# Shaping a nanobody against a Thermoplasma DUF5611 domain-containing protein

Target sequence: MREYPVKKGFPTDYDSIKRKISELGFDVKSEGDLIIASIPGISRIEIKPDKRKILVNTGDYDSDADKLAVVRTYNDFIEKLTGYSAKERKKMMTKD

Starting nanobody, numbered sequentially along its chain: QWQLVESGGGLVQAGGSLRLSCTASGFSGSPNEMGWYRQTAGNEREWVAFINKRGGANYADSVKGRFTISRDNAKNTVYLQMNSLKPEDTAVYYCAALYDDQFAFELYWGQGTPVTVSS

The predicted pose of the binder on its target:
């Protein structure tokens, strides 16, 4: 699973994250300790809260989708859950 | 530093063939998918074809049956065999790699290789 830090002021508990996904207009359900979301281009995204991070795993991308559109949608989705843009997350990786 | 390096572009007559290649280097691991976009002046980049790690390939409708994408994972190289070329295939062809890093899910782009199909 990929680890995404969550910005101060954004929730990290299971129920709040699930509610946020629903409020964004995406299908969401529970499977044990995982939150399962669906977004355009990726039908299965597994999300698990872990302290100030979310752990994320993606299923296969739609094979016939425009990959640029899928990437834009996914990164916006993670930004809305975590408060960090893809650019900000990339800077965090290179500072270590 | 990562690189995507395209080659194989050029001038060809309508009905002819070209083979493009693109090699990925400097990435941490193999790209999830690799493929091609193309662009004409004043327009957005148009998706052409993508291939995943397992060899599953997908094509835009405008190139199906004429173009074939393949991948050599040992070389981190993707190939686009372009047959039955038409003047409307004239464009700059960009290699693209869909790569997961730990904090971002991004497409990475090559510099582009021009293809001109003359009538």
């Amino acid at each position: 699973m990929r680890e995404y830090p969550v910005k101060k002021g954004f929730p990290t508990d299971y129920d709040s994250i699930k509610r946020k996904i629903s409020e964004l207009g995406f299908d969401v359900k529970s499977e044990g300790d995982l939150i399962i979301a669906s977004i355009p281009g990726i039908s299965r995204i597994e999300i698990k809260p872990d302290k100030r991070k979310i752990l994320v795993n993606t299923g296969d991308y739609d094979s016939d989708a425009d990959k640029l559109a899928v990437v834009r949608t996914y990164n916006d989705f993670i930004e809305k859950l975590t408060g960090y843009s893809a650019k900000e997350r990339k800077k965090m990786m290179t500072k270590d | 530093q990562w690189q995507l390096v395209e080659s194989g572009g050029g001038l060809v007559q309508a009905g002819g063939s070209l083979r493009l290649s693109c090699t990925a280097s400097g990435f941490s691991g193999s790209p999830n998918e690799m493929g091609w976009y193309r662009q004409t002046a004043g327009n957005e980049r148009e998706w052409v074809a993508f291939i995943n790690k397992r060899g599953g390939a997908n094509y835009a409708d405008s190139v199906k049956g004429r173009f074939t994408i393949s991948r050599d994972n040992a070389k981190n190289t993707v190939y686009l065999q372009m047959n039955s070329l038409k003047p409307e295939d004239t464009a700059v062809y960009y290699c693209a790699a869909l790569y997961d890093d730990q904090f971002a899910f991004e497409l990475y782009w090559g510099q582009g290789t021009p293809v001109t199909v003359s009538s």

Every structure and every change in binding described here is a computed prediction, not a measurement.

## Around target Tyr61, Ser63 and Lys67

The binder's Glu33 forms a salt bridge with target Lys67, and its Phe105 rests against target Tyr61, Val70, Val71 and Tyr74. Do histidine in place of Glu33 and glycine in place of Phe105 make the binder stickier?

Prediction: No, far less sticky, and no reliable complex emerges. Glycine probably leaves a hydrophobic patch uncovered, though the lost negative charge may also matter.

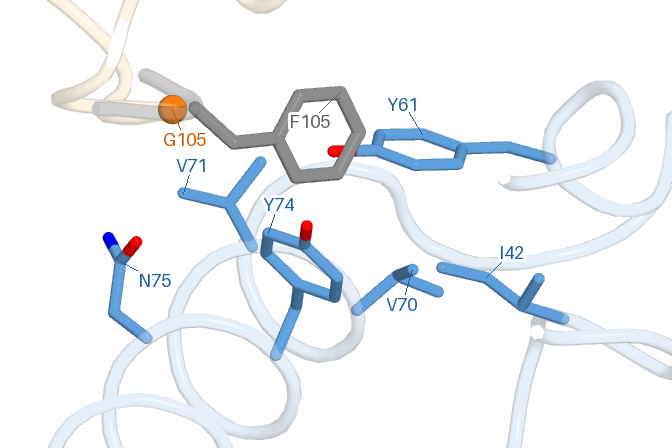
Glycine in place of Phe105 near target Tyr61, Val71 and Tyr74, with the old side chain gray, the new residue orange and the target's residues blue. In every panel, a dashed line is a polar contact in that particular model; some don't hold up in repeat predictions, and the text doesn't count them.

Binder Asn58 touches target Ser63 and hydrogen-bonds to its backbone. Should threonine in place of Asn58 go into the affinity-maturation round?

Prediction: Optional; binding seems unaffected. Threonine, also small and polar, makes the same contacts. The starting design remains the current lead.

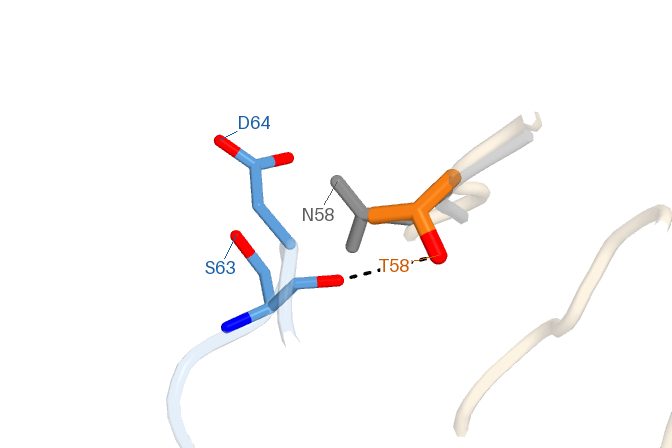
Threonine in place of Asn58, beside target Ser63 and Asp64.

Now take serine in place of Asn58, beside target Ser63, with leucine in place of Phe105, on the hydrophobic patch. Does this mutant gain or lose affinity?

Prediction: It gains affinity and becomes the current lead. Serine preserves the hydrogen bond. Leucine leaves target Val70 but keeps the rest of the patch and a backbone hydrogen bond to target Asn75, while binder Asn32 reaches target Tyr61. Leucine may fit more comfortably, but neither mutation is tested alone.

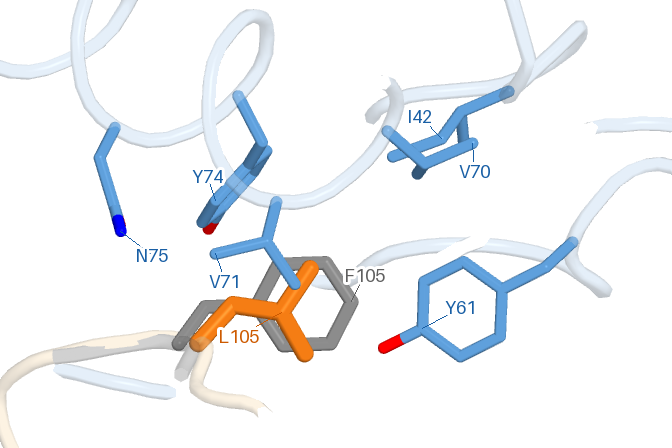
Leucine in place of Phe105, among target Tyr61, Val70, Val71, Tyr74 and Asn75.

Binder Phe50 lies against target Lys67, and the backbone of binder Asp101 hydrogen-bonds to target Arg2. Do arginine in place of Phe50 and glutamate in place of Asp101 make a better binder?

Prediction: No, a far worse one, with no dependable binding geometry. A positive charge beside the target's lysine is a plausible cause, although the two effects cannot be separated.

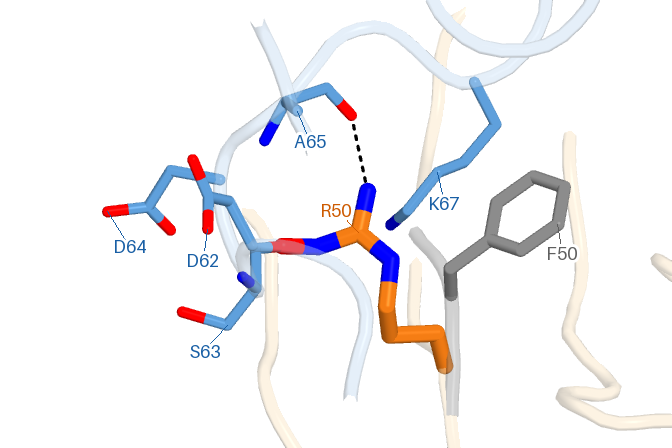
Arginine in place of Phe50, near target Asp64 and Lys67.

## The CDR3 and CDR2 contacts

Binder Asp100 holds target Arg2 through a salt bridge and a backbone hydrogen bond, while binder Phe103 leans on target Met93. Do proline in place of Asp100 and valine in place of Phe103 make the binder stickier?

Prediction: No, less sticky. Valine touches target Arg89, Lys90 and Met93, while proline meets Arg2 without either polar interaction. Proline's constrained backbone and valine's shorter reach could both contribute.

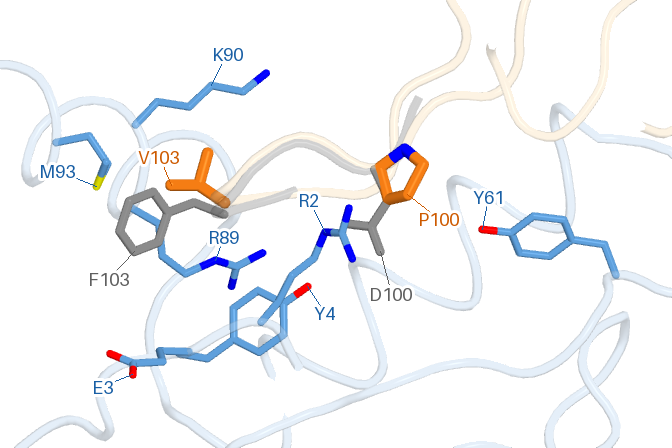
Proline in place of Asp100 and valine in place of Phe103, with target Arg2, Arg89, Lys90 and Met93.

Binder Phe103 also hydrogen-bonds through its backbone to target Arg89, whereas binder Tyr108 has no lasting target contact in the current lead. Should tyrosine in place of Phe103 and phenylalanine in place of Tyr108 go into affinity maturation?

Prediction: Optional; binding seems unchanged, and the pair is not kept. Tyr103 retains the backbone bond and touches target Lys90 and Met93, while Phe108 finds no steady partner. Both positions stay aromatic, which may explain the tolerance.

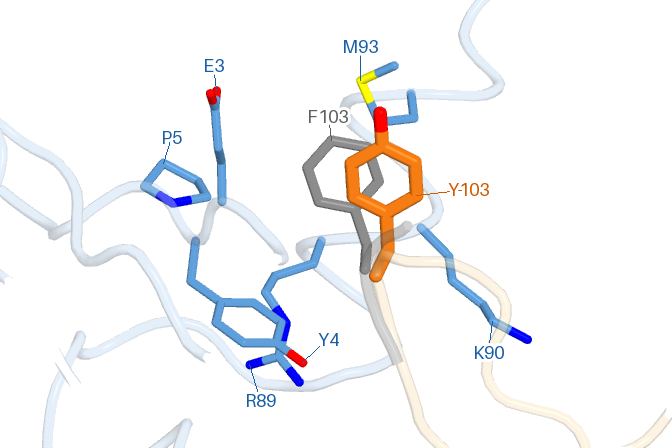
Tyrosine in place of Phe103, near target Arg89, Lys90 and Met93.

Binder Phe50 sits against target Lys67, and binder Leu105 against target Tyr61, Val71 and Tyr74. With tyrosine in place of each, does the mutant gain or lose affinity?

Prediction: It loses a great deal of affinity and cannot be placed reliably on the target. Either site might struggle to accommodate a ring tipped with a hydroxyl, which needs room and a hydrogen-bond partner.

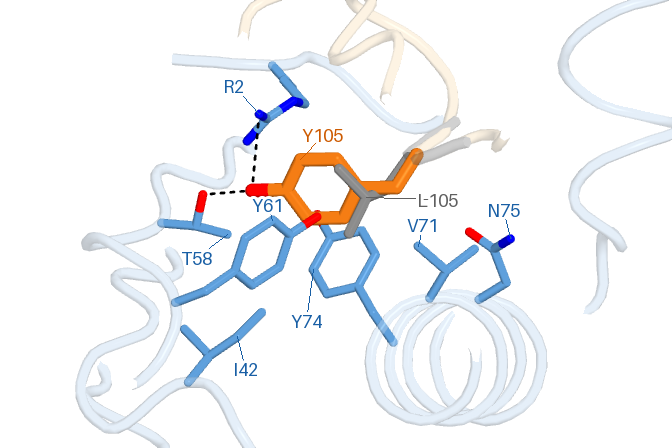
Tyrosine in place of Leu105, among target Tyr61, Val71, Tyr74 and Asn75.

In CDR2, Arg54 forms a salt bridge with target Asp60, and Ser58 hydrogen-bonds to the backbone of target Ser63. Do lysine in place of Arg54 and tyrosine in place of Ser58 make a better binder?

Prediction: No, a worse one. Lysine loses the bridge despite keeping the charge, tyrosine touches Ser63 without the hydrogen bond, and binder Tyr37 stops packing against target Leu68. The missing polar links probably contribute.

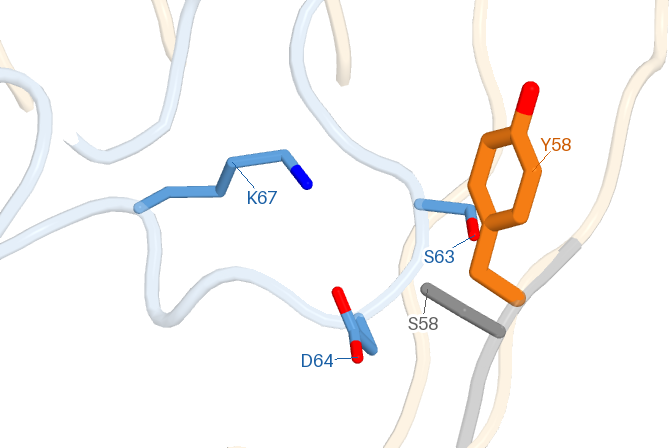
Tyrosine in place of Ser58, near target Ser63, Asp64 and Lys67.

Binder Leu107 nestles against target Lys67 and Leu68, while binder Ser58 holds target Ser63. Do phenylalanine in place of Ser58 and valine in place of Leu107 make the binder stickier?

Prediction: No, far less sticky, and the bound arrangement becomes uncertain. Phenylalanine's side chain cannot replace serine's hydrogen bond, and valine may be too short to reach the target helix.

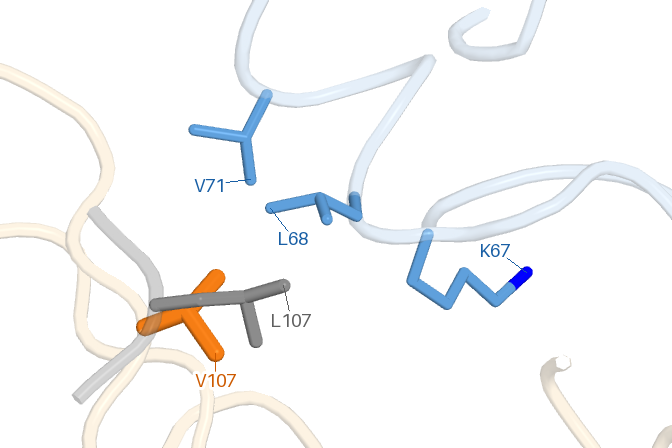
Valine in place of Leu107, beside target Lys67, Leu68 and Val71.

## Facing target Arg2 and Lys90

The binder's Glu33 and Asp100 form salt bridges with target Lys67 and Arg2, respectively. Should tyrosine in place of Glu33 and glutamine in place of Asp100 go into affinity maturation?

Prediction: Optional; binding seems unaffected, so the current lead stays. Both bridges disappear, as does binder Leu107's contact with Lys67. However, Tyr33 packs against target Tyr61 and Lys67 and bonds to the Tyr61 backbone, while Gln100 hydrogen-bonds to target Tyr61 and Tyr74. These gains may offset the losses.

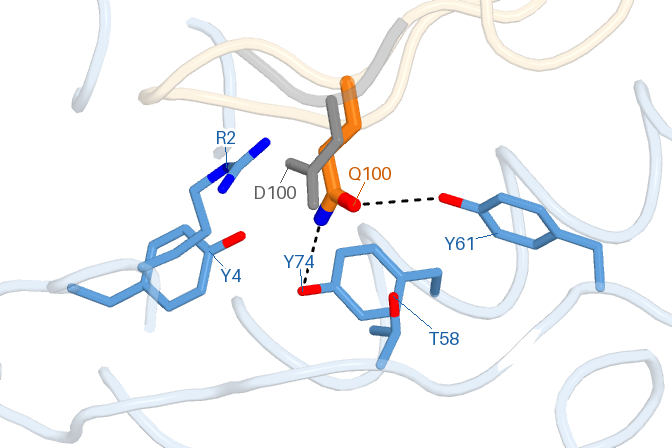
Glutamine in place of Asp100, among target Arg2, Tyr61 and Tyr74.

Consider only tyrosine in place of Asp100, the salt-bridge partner of target Arg2. Does this mutant gain or lose affinity against the current lead?

Prediction: It loses affinity. Tyrosine gives up the bridge, yet touches target Arg2, Thr58 and Tyr74 and hydrogen-bonds to target Tyr4 and Tyr74. The contacts alone do not explain the loss; perhaps the rigid ring is costly to accommodate.

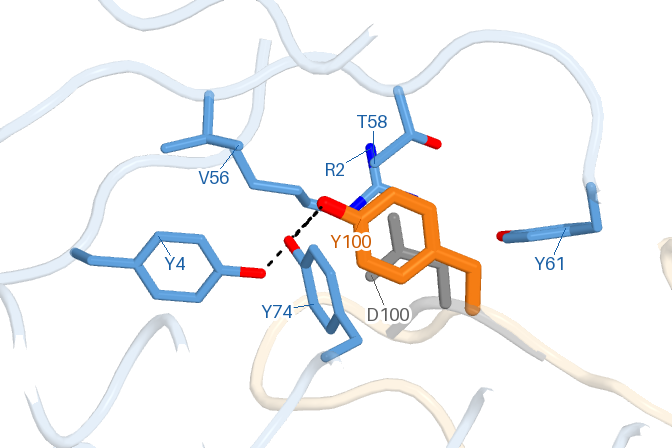
Tyrosine in place of Asp100, with target Arg2, Tyr4, Thr58 and Tyr74.

Binder Glu106 lies against target Lys90 and forms a salt bridge with it. Does arginine in place of Glu106 make a better binder?

Prediction: Yes, it does, and this mutant becomes the current lead. Arginine only grazes target Val71 and Ala86, so its own contacts do not explain the gain. Binder Phe103 now reaches target Thr94 and binder Leu98 leaves target Lys67, suggesting that CDR3 settles differently.

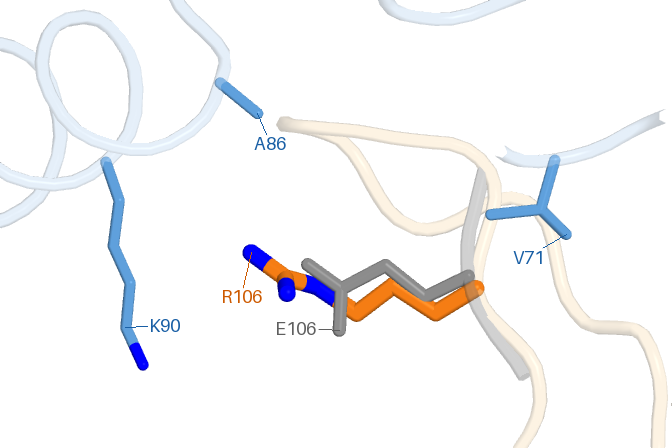
Arginine in place of Glu106, near target Val71, Ala86 and Lys90.

Binder Phe103 now spans target Lys90, Met93 and Thr94. Does valine in place of Phe103, on its own, make the binder stickier?

Prediction: No, less sticky. Valine touches target Arg89 and Lys90 but misses Met93 and Thr94, and binder Trp47 leaves target Asp64. An aromatic ring probably covers this helix better than a short, branched side chain.

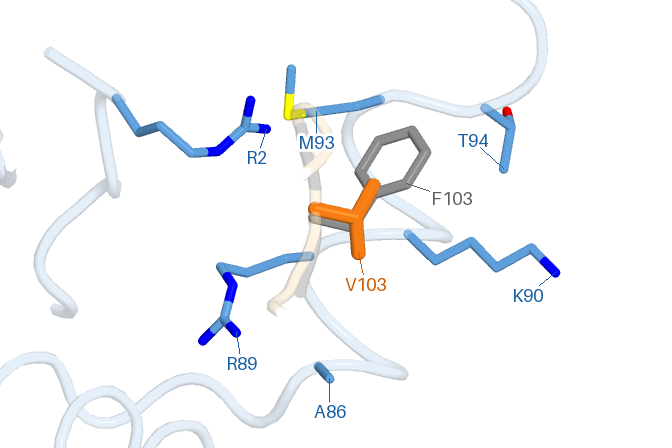
Valine in place of Phe103, beside target Arg89, Lys90, Met93 and Thr94.

## Along the target from Ser63 to Leu68

Binder Ser58 bonds to target Ser63, and binder Leu107 contacts target Lys67 and Leu68. Should threonine in place of Ser58 and isoleucine in place of Leu107 go into affinity maturation?

Prediction: No; the pair seems to undermine binding. Local contacts survive and some are added, including isoleucine's with target Val71, but framework Trp47 and Trp109 lose target Asp64 and Leu68, respectively. Since threonine is tolerated at 58 in the starting design, isoleucine's branching may be what shifts the fit.

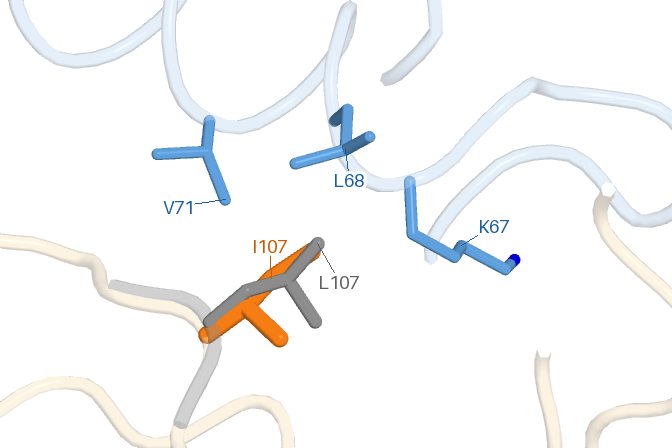
Isoleucine in place of Leu107, near target Lys67, Leu68 and Val71.

Binder Glu33 touches target Tyr61 and pairs with the charge of target Lys67. Does aspartate in place of Glu33 raise or lower affinity?

Prediction: Neither; affinity is conserved, and the current lead keeps glutamate. Aspartate packs against Lys67 instead of Tyr61 and retains the salt bridge, so the shorter acid apparently suffices.

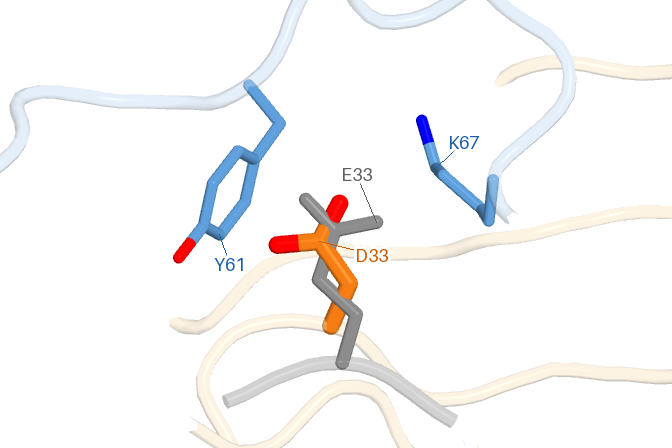
Aspartate in place of Glu33, with target Tyr61 and Lys67.

## CDR3 beside target Arg2 and Tyr74

Binder Asp100 still engages target Arg2 through both its charge and its backbone. Does methionine in place of Asp100 make a better binder?

Prediction: Yes, it does, and methionine joins the current lead. It keeps the backbone bond and trades the salt bridge for packing against target Tyr74, while binder Leu105 reaches target Val70. A flexible, nonpolar chain may suit this spot better than polar glutamine or bulky tyrosine.

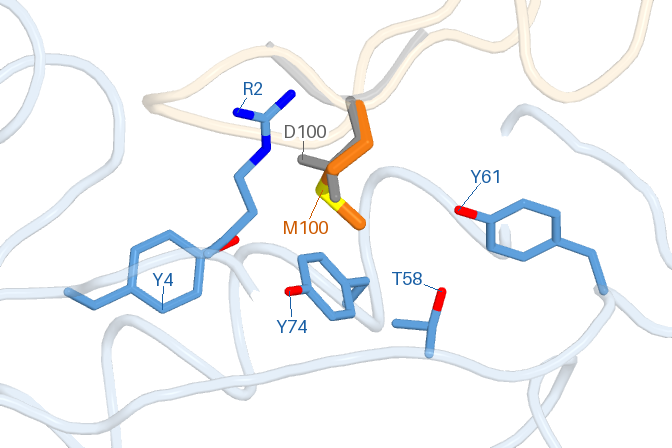
Methionine in place of Asp100, among target Arg2, Tyr61 and Tyr74.

Binder Arg54 pairs with target Asp60, and binder Met100 contacts target Arg2 and Tyr74. Do asparagine in place of Arg54 and proline in place of Met100 make the binder stickier?

Prediction: No, less sticky. Asparagine finds no stable partner, and proline merely rests against Arg2, losing the backbone bond and Tyr74. Binder Glu33 also loses its bridge to target Lys67, so the disturbance seems to spread beyond the mutated sites.

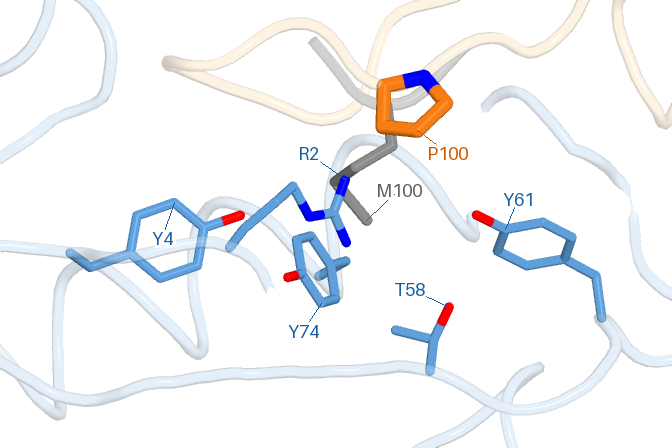
Proline in place of Met100, near target Arg2 and Tyr74.

Binder Asp101 bonds through its backbone to target Arg2, and binder Ala104 only brushes target Asn75, Ala86 and Arg89. With threonine in place of Asp101 and glycine in place of Ala104, does the mutant gain or lose affinity?

Prediction: It gains affinity, and both mutations are kept. Threonine preserves the backbone bond, and glycine skims target Tyr4, Tyr74, Asn75 and Arg89. Binder Phe103 gains packing against Arg89, though binder Trp109 leaves target Leu68. The loop may sit more easily, but neither mutation can be credited alone.

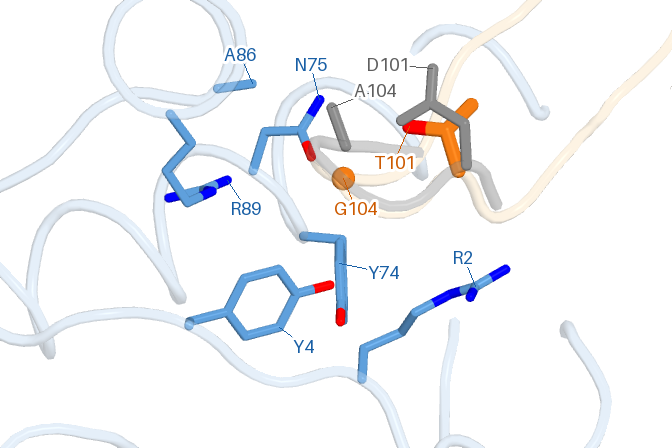
Threonine in place of Asp101 and glycine in place of Ala104, with target Arg2, Tyr74, Asn75 and Arg89.

## The whole interface

That mutant is the best design overall, predicted to bind far better than the start and with a confidently modelled interface. It carries Ser58, Met100, Thr101, Gly104, Leu105 and Arg106.

Final sequence: QWQLVESGGGLVQAGGSLRLSCTASGFSGSPNEMGWYRQTAGNEREWVAFINKRGGASYADSVKGRFTISRDNAKNTVYLQMNSLKPEDTAVYYCAALYMTQFGLRLYWGQGTPVTVSS

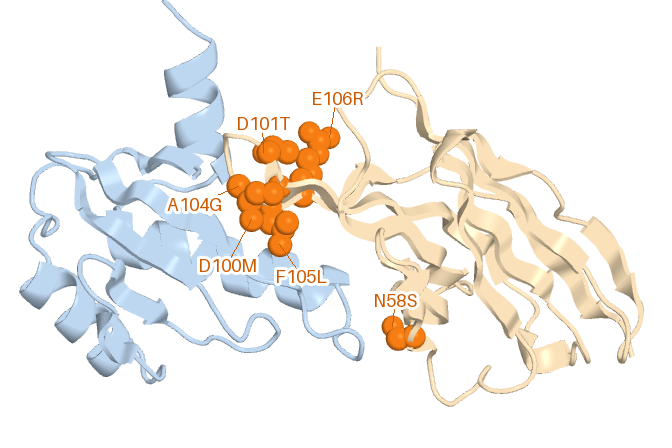
The final complex, with the target pale blue, the binder pale orange and side chains that differ from the start as orange spheres.

The predictions favor a CDR3 that combines backbone hydrogen bonds to target Arg2, Asn75 and Arg89 with well-sized hydrophobic side chains. That means methionine at 100 against target Tyr74, an aromatic ring at 103 along target Lys90 and Met93, and leucine at 105 on the patch around target Val71. They also favor threonine at 101 together with glycine at 104, and arginine at 106 despite the like charge of nearby target Lys90.

Around this core, they support a small polar residue at 58 for the backbone of target Ser63, arginine at 54 for target Asp60, and leucine at 107 for target Leu68. Target Lys67 is met by binder Phe50 and either acid at 33, while framework Tyr37 and Trp47 engage the target between Asp64 and Leu68.

The predictions argue against tyrosine at 100 and valine at 103. On the less direct evidence of paired mutations, they also discourage proline at 100, aromatic rings at 58, glycine or tyrosine at 105, and replacing binder Phe50, Arg54 or Leu107. Salt bridges at 100 and 106 appear dispensable: there, the predictions seem to favor fit over opposite charges.